The target is phage protein GP46, from Gammaproteobacteria.

Target sequence: MIDPATGDYNGERTTGLENAAQMRLRTPQGSYLFNTELGSKLHLLPRKDTEQTRALAEQYAFQALSPLITDGRATAISVTASRKLPGWLSLSARITQATGEVATFEHPVKVS

Starting minibinder: SSPRDRKKIDRIVYLLIDKDLSPREAVRLARKLGLSRKAFRALIRFLKAMFGEDYIDEVLAEQ

In silico complex, binder last:
Amino acid sequence: MIDPATGDYNGERTTGLENAAQMRLRTPQGSYLFNTELGSKLHLLPRKDTEQTRALAEQYAFQALSPLITDGRATAISVTASRKLPGWLSLSARITQATGEVATFEHPVKVS
Amino acid sequence: SSPRDRKKIDRIVYLLIDKDLSPREAVRLARKLGLSRKAFRALIRFLKAMFGEDYIDEVLAEQ
Repeated sequence: MIDPATGDYNGERTTGLENAAQMRLRTPQGSYLFNTELGSKLHLLPRKDTEQTRALAEQYAFQALSPLITDGRATAISVTASRKLPGWLSLSARITQATGEVATFEHPVKVS
Repeated sequence: SSPRDRKKIDRIVYLLIDKDLSPREAVRLARKLGLSRKAFRALIRFLKAMFGEDYIDEVLAEQ
């Protein structure tokens, strides 16, 4: 975020975590050769619309976002998966940023 | 790849992930920073995985 007083981006630690989190969920884990843990395993979910798949989606999403906590940009992350349409899950994410601000978003996942 | 090369490509990738850098901007920045051929190929592989091969081929053809 640009500091309105100085115009200097380097003065901001908050970077709009909604977009960063969504990109991490979209990034297939293993695709960046110099950090193979970047991204998510969501692409490895079973292609079955089951409670097991729903629970895995929550786990994989949390695992993909947890580096934001370990690197100090977030203090808390909550992910809830729900079945919105046949063959689809909606991941609802709530991220408490280090600034105290809360980022929220929904991320669709195809499961069949 | 060298430590300097690694630092350059890491910067571009984390700008893509964290700061909404576009694939087009990422390729442009990679060329400006002078990534080695190996690091540039690694970046393109990553971009194709994220954004699709056809789109990235188009971006490369424009530049």

All the structures and binding effects described here are computed, not measured.

## Ile9→Leu + Asp18→Lys + Phe46→Tyr

Placed in the starting design, our first reference, Ile9→Leu + Asp18→Lys + Phe46→Tyr shifts predicted binding sharply for the worse. The mutant has no reliable pose. In the reference, the binder's Ile9 packs on target Tyr32 and Phe34, its Phe46 sits against Thr27, Ser31, Tyr32 and Leu38, and its Asp18 forms salt bridges with Arg24 and Arg73. A positive lysine facing those arginines is a natural suspect, but the three swaps can't be separated.

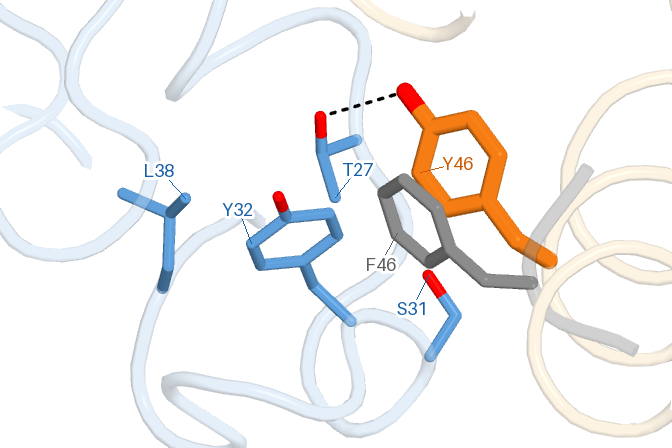
Phe46→Tyr beside target Thr27, Ser31, Tyr32 and Leu38, with the old side chain gray, the new one orange and the target's residues blue. Each close-up shows one of several predicted models, with close polar atoms joined by dashes; the description keeps to bonds found in a majority of the models.

## Ile9→Val

If Ile9→Val is made, the binder is predicted to bind better. Valine keeps the helix 1 contacts with target Tyr32 and Phe34, and the binder's neighboring Asp10 now packs on Tyr32 too. Trimming one carbon may let the helix settle more snugly against these rings. This mutant becomes the reference.

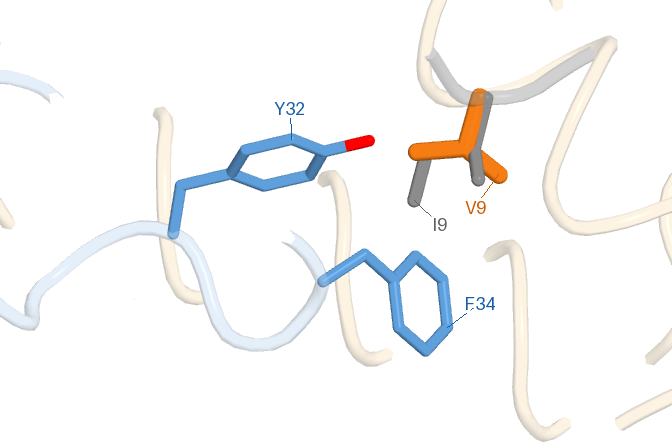
Ile9→Val near target Tyr32 and Phe34, with the old binder laid onto the new pose.

## Ile17→Val

With Ile17→Val engineered in, the target is expected to find the binder a looser partner. Both side chains reach from helix 1 to target Met23 and Arg24, but the smaller valine probably fills that space less well. Ile17 stays.

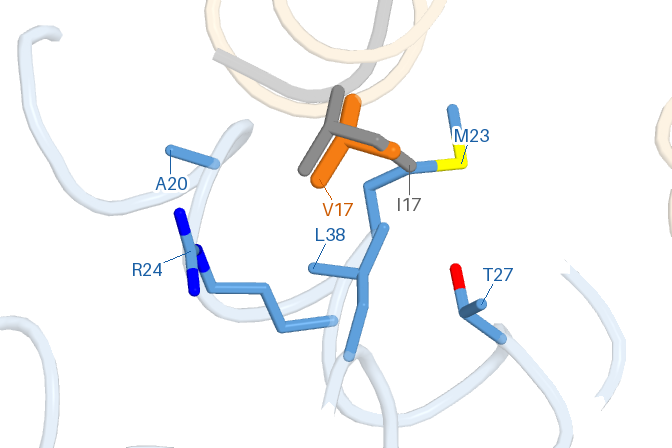
Ile17→Val among target Ala20, Met23, Arg24, Thr27 and Leu38.

## Val9→Asp

The predicted effect of Val9→Asp is that binding gets much weaker. Where valine rested on target Tyr32 and Phe34, aspartate yields no dependable pose. Pressing a carboxylate against aromatic rings would cost it water and offer little in return, so Val9 remains.

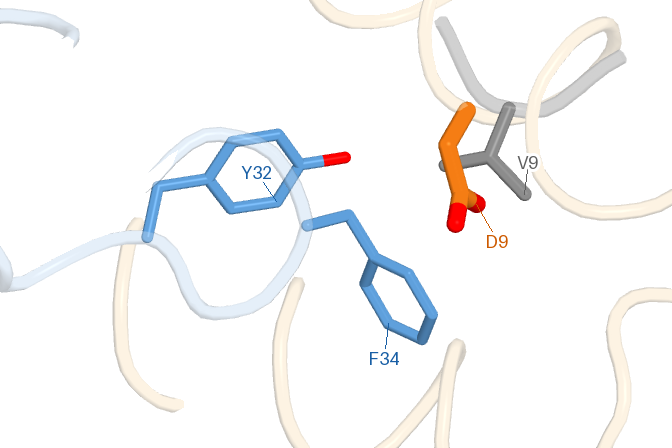
Val9→Asp next to target Tyr32 and Phe34.

## Leu16→His + Ser22→Ala + Tyr55→Phe

Introduced into the reference, Leu16→His + Ser22→Ala + Tyr55→Phe produces a large loss in predicted binding. The binder's Leu16 only grazed target Met23, while Ser22, in a loop, and Tyr55, in helix 4, had no lasting contact. Now His16 packs on Met23, Ala22 on target Tyr9, and Phe55 on target Thr6 and Gly7. These added contacts don't explain the loss, and none of the swaps is kept.

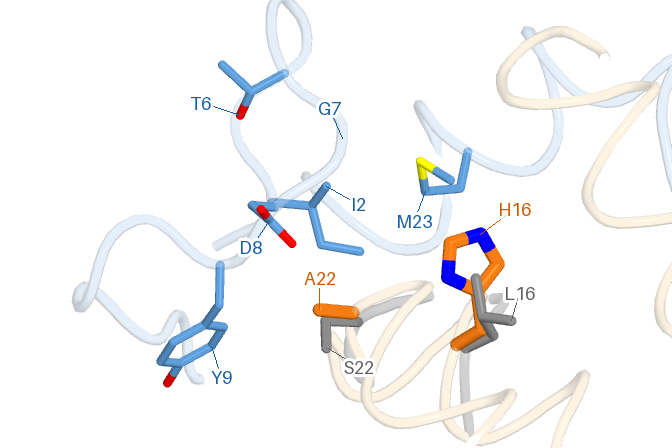
Ser22→Ala and Leu16→His with target Ile2, Thr6, Gly7, Asp8, Tyr9 and Met23.

## Met50→Lys

Met50→Lys is predicted to impair binding severely. Methionine, on helix 3, lies against target Met23 and Thr27, and with lysine the complex can't be placed with confidence. The two side chains are similarly long and flexible, which suggests the trouble is a charge in a spot suited to nonpolar packing. The reference is unchanged.

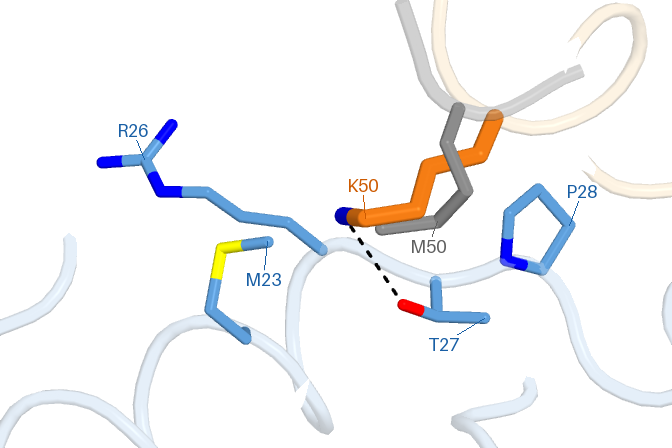
Met50→Lys near target Met23, Arg26, Thr27 and Pro28.

## Arg37→Pro

Arg37→Pro, when placed in the reference, leaves predicted binding about where it was. Neither residue makes a consistent contact with the target. Proline often disrupts helices, but this site in helix 3 seems to tolerate it. With nothing gained, Arg37 stays.

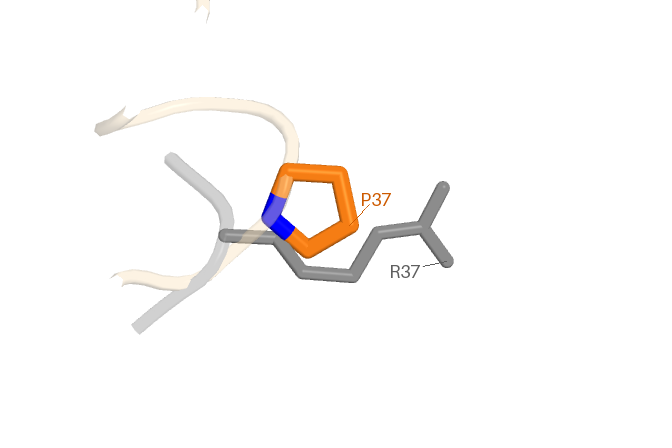
Arg37→Pro, with no target residue close enough to be drawn.

## Val13→Ile

If Val13→Ile is made, the modelled binder binds far worse. Val13 packs from helix 1 onto target Tyr32, and isoleucine leaves no trustworthy pose. The chemistry is nearly identical, so the likely problem is room: even one more carbon may be too much. Val13 is retained.

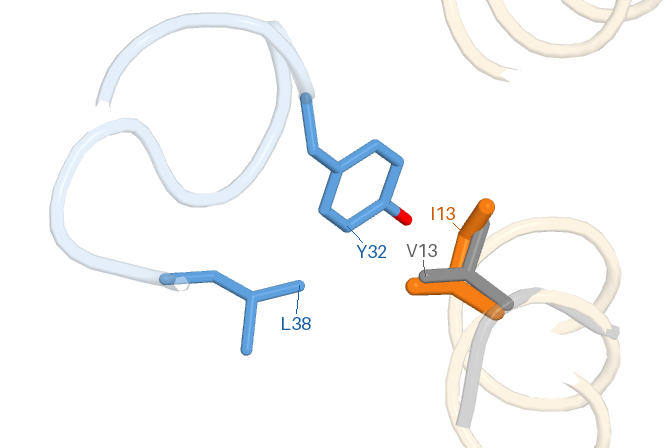
Val13→Ile near target Tyr32 and Leu38, with the mutant laid onto the earlier design's pose.

## Arg6→Glu

Engineer in Arg6→Glu, and the target is predicted to find the binder a tighter partner. Arginine, early in helix 1, packed on target Phe34 and hydrogen-bonded to its backbone. Glutamate gives up the bond but keeps the packing, presumably through its short nonpolar stem. The contacts alone don't explain the gain, though relief of repulsion in this positively charged stretch of the binder could contribute. This mutant is the new reference.

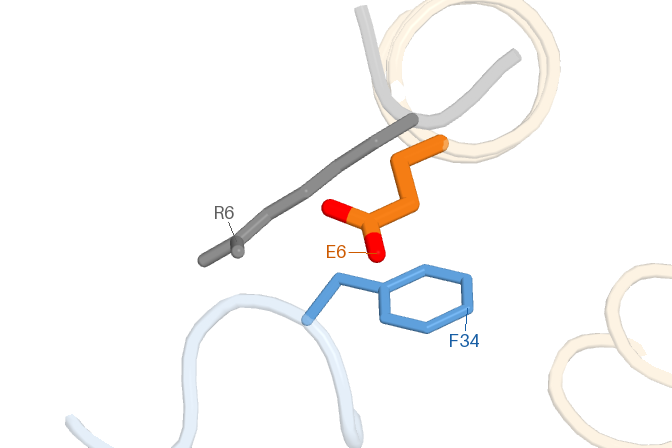
Arg6→Glu beside target Phe34.

## Asp18→Tyr

The predicted effect of Asp18→Tyr is much weaker binding. Asp18 pairs with target Arg24 and Arg73, and a bulky, neutral tyrosine can't form those salt bridges. No convincing pose emerges, suggesting that this charge pairing anchors the end of helix 1. Asp18 stays.

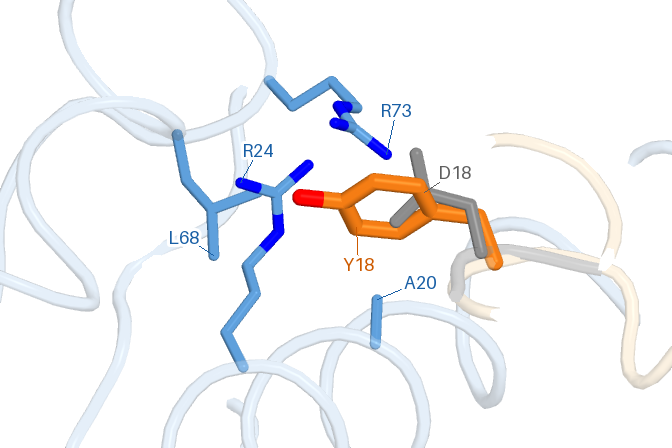
Asp18→Tyr near target Ala20, Arg24, Leu68 and Arg73, with the mutant laid onto the earlier design's pose.

## Phe46→Met

Introduced into the reference, Phe46→Met produces a steep drop in computed binding. Methionine still reaches from helix 3 to target Ser31 and Tyr32, but loses Thr27. The binder's Tyr14 also lets go of target Asn35 and Leu38, and its Ala42 leaves Phe34.

New contacts form farther along helix 3, from Ala49 to target Pro28 and from Met50 and Phe51 to target Arg26, but they don't compensate. The broad, rigid ring seems to seat the binder in a way a flexible chain can't, so Phe46 is kept.

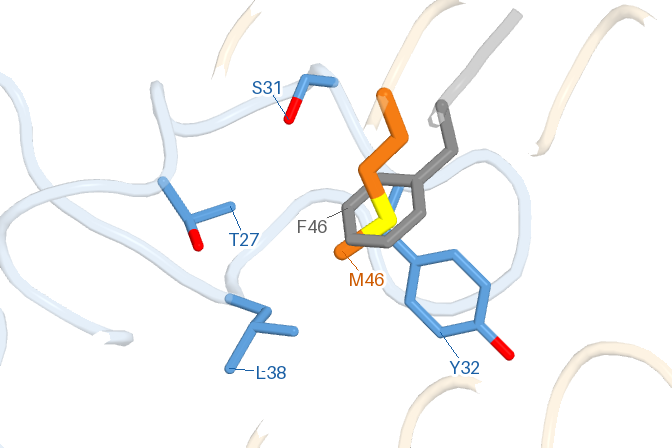
Phe46→Met among target Thr27, Ser31, Tyr32 and Leu38.

## Asp18→Glu

Asp18→Glu is expected to impair binding. The salt bridges to target Arg24 and Arg73 survive, but the binder's Tyr14 loses its hydrogen bond to Asn35 and its packing on Leu38. Meanwhile, binder Phe46, Ala49 and Met50 pick up target Leu38, Pro28 and Arg26, respectively. The longer acid may keep its partners only by nudging the rest of the interface, so length appears to matter along with charge. The reference keeps Asp18.

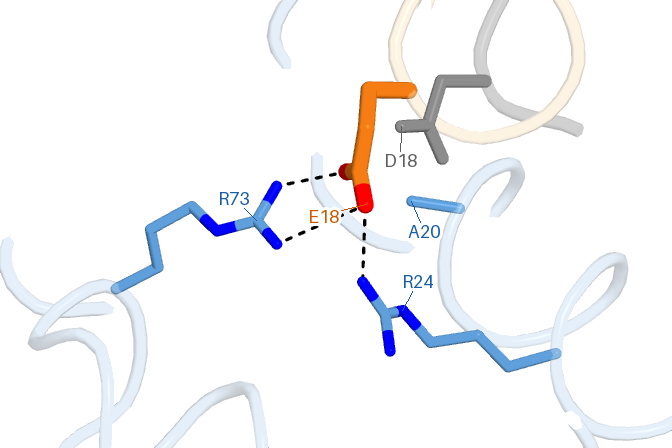
Asp18→Glu with target Ala20, Arg24 and Arg73.

## Asp10→Phe

Placed in the reference, Asp10→Phe shifts predicted binding strongly in the unfavorable direction. Asp10, in helix 1, packs on target Tyr32 and hydrogen-bonds with it through both side-chain and backbone interactions. Phenylalanine has no polar group to offer and needs much more space, either of which could explain why the mutant finds no credible pose. Asp10 remains.

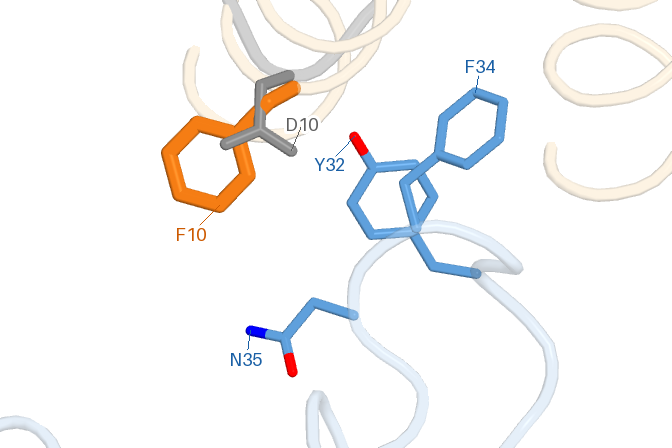
Asp10→Phe near target Tyr32, Phe34 and Asn35, with the mutant laid onto the earlier design's pose.

## Glu6→Arg + Asp20→Gly + Leu21→Met

If Glu6→Arg + Asp20→Gly + Leu21→Met is made, the binder is expected to bind worse. Arg6 regains its hydrogen bond to the backbone of target Phe34. In the binder's loop, Asp20 only brushed target Asn19 and Leu21 had no stable contact. Their replacements just skim the target, Gly20 at Tyr9, Thr14 and Asn19, and Met21 at Tyr9 and Arg13.

The pose moves: binder Asp18 gains target Ala20, but binder Tyr14 loses Asn35 and Leu38, and Ile17 loses Arg24. Undoing the helpful swap at position 6 plausibly contributes, while the loop swaps can't be judged separately. The reference stands.

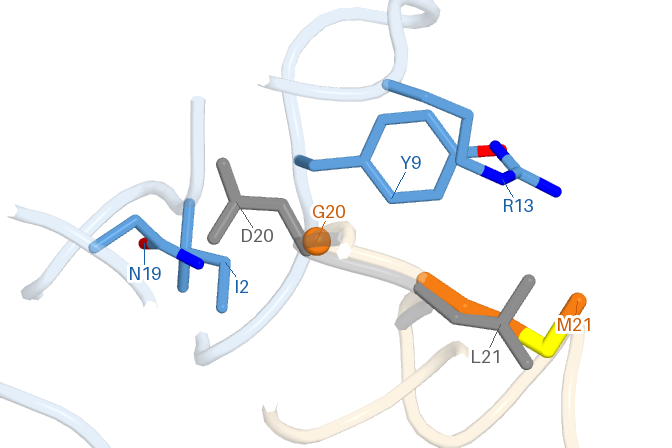
Asp20→Gly and Leu21→Met near target Ile2, Tyr9, Arg13 and Asn19, with the old binder laid onto the new pose.

## Glu6→Asp

With Glu6→Asp engineered in, the target should find the binder a far looser partner, according to the prediction. Glutamate packed on target Phe34, whereas aspartate gives no well-defined pose. Negative charge is evidently not enough. Arginine and glutamate both have a nonpolar stem to lay against the ring, and aspartate's is probably too short. Glu6 stays.

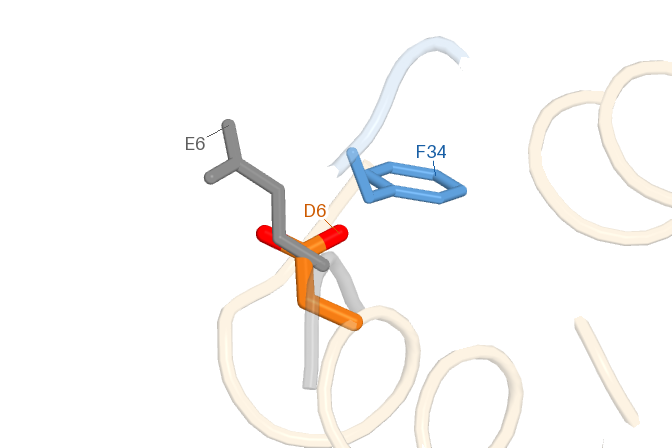
Glu6→Asp beside target Phe34.

## Asp20→Gly + Ala42→Ile + Met50→Val

The computed effect of Asp20→Gly + Ala42→Ile + Met50→Val is that binding gets stronger. On helix 3, Ala42 touched target Phe34, and the larger isoleucine covers Leu33 as well. Val50 keeps methionine's contact with target Thr27 but trades Met23 for Arg26, adding a backbone hydrogen bond there. Gly20, like the aspartate before it, hardly meets target Asn19.

Elsewhere, binder Ile17 gains a backbone hydrogen bond to Asn19, and Phe51 packs on Arg26. Fuller nonpolar packing and a more pliable loop could both help, but no single swap can take the credit. All three enter the reference.

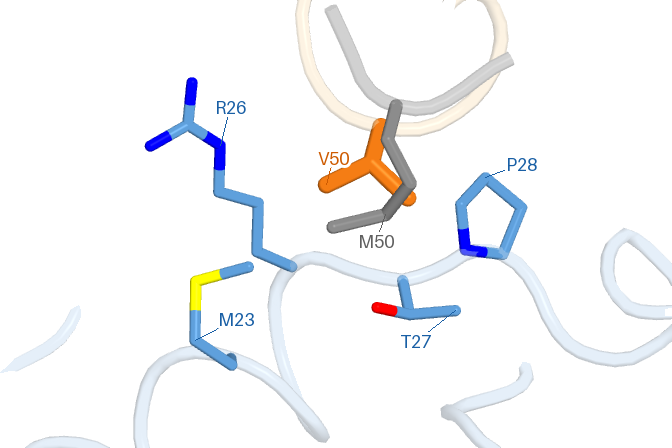
Met50→Val near target Met23, Arg26, Thr27 and Pro28.

## Val13→Phe

Introduced into the reference, Val13→Phe produces a heavy loss in predicted binding. The ring reaches target Phe34 as well as Tyr32, but the binder shifts. Its Ile17 gains Tyr32 and its Val50 gains Met23, while its Val9 loses Tyr32 and its Asp10 loses the hydrogen bonds to that residue. As with isoleucine, extra bulk seems not to fit, here apparently prying helix 1 from its seat. Val13 is kept.

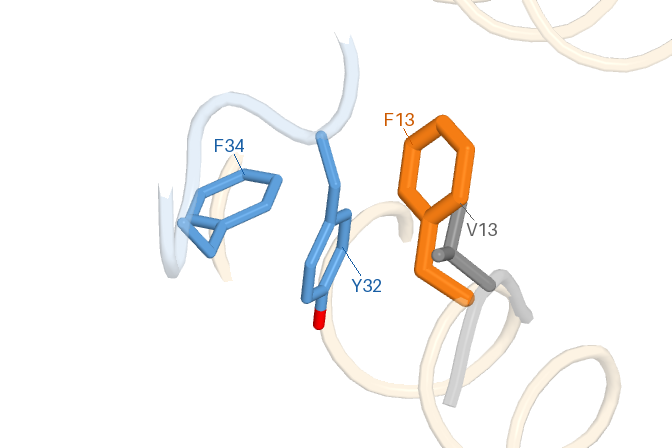
Val13→Phe near target Tyr32 and Phe34, with the old binder laid onto the new pose.

## What GP46 wants from a binder

The best design carries Arg6→Glu + Ile9→Val + Asp20→Gly + Ala42→Ile + Met50→Val. It has a confidently modelled interface and is predicted to bind far better than the start.

Final minibinder: SSPRDEKKVDRIVYLLIDKGLSPREAVRLARKLGLSRKAFRILIRFLKAVFGEDYIDEVLAEQ

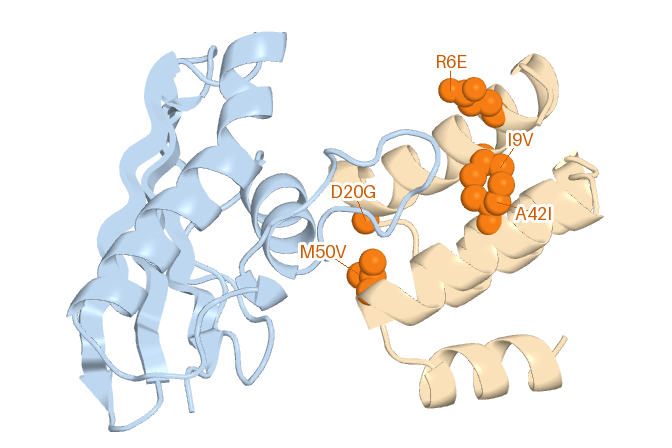
The whole final complex, with the target pale blue, the binder pale orange and the side chains that differ from the start as orange spheres.

The predictions favor a close fit around the target loop bearing Tyr32 and Phe34. On binder helix 1, that means small nonpolar valines at 9 and 13, a hydrogen-bonding aspartate at 10, and a side chain at 6 long enough to lie on Phe34, with glutamate the best tried. Farther along, Ile17 suits target Met23 and Arg24, and Asp18 has the preferred charge and reach for Arg24 and Arg73. Binder Tyr14 was never swapped, but several poorer mutants lost its hold on target Asn35 and Leu38.

On helix 3, the predictions favor phenylalanine at 46, against target Thr27, Ser31 and Tyr32. Nonpolar Ile42, Val50 and Phe51 complete that face, though Ile42 and Val50 are supported only as a package with Gly20.

The predictions argue against aspartate at 6 or 9, lysine at 50, bulk at 10 or 13, shortening Ile17, and lengthening or neutralizing Asp18. Extra contacts alone are a poor guide, especially when they come at the cost of the existing hydrogen bonds.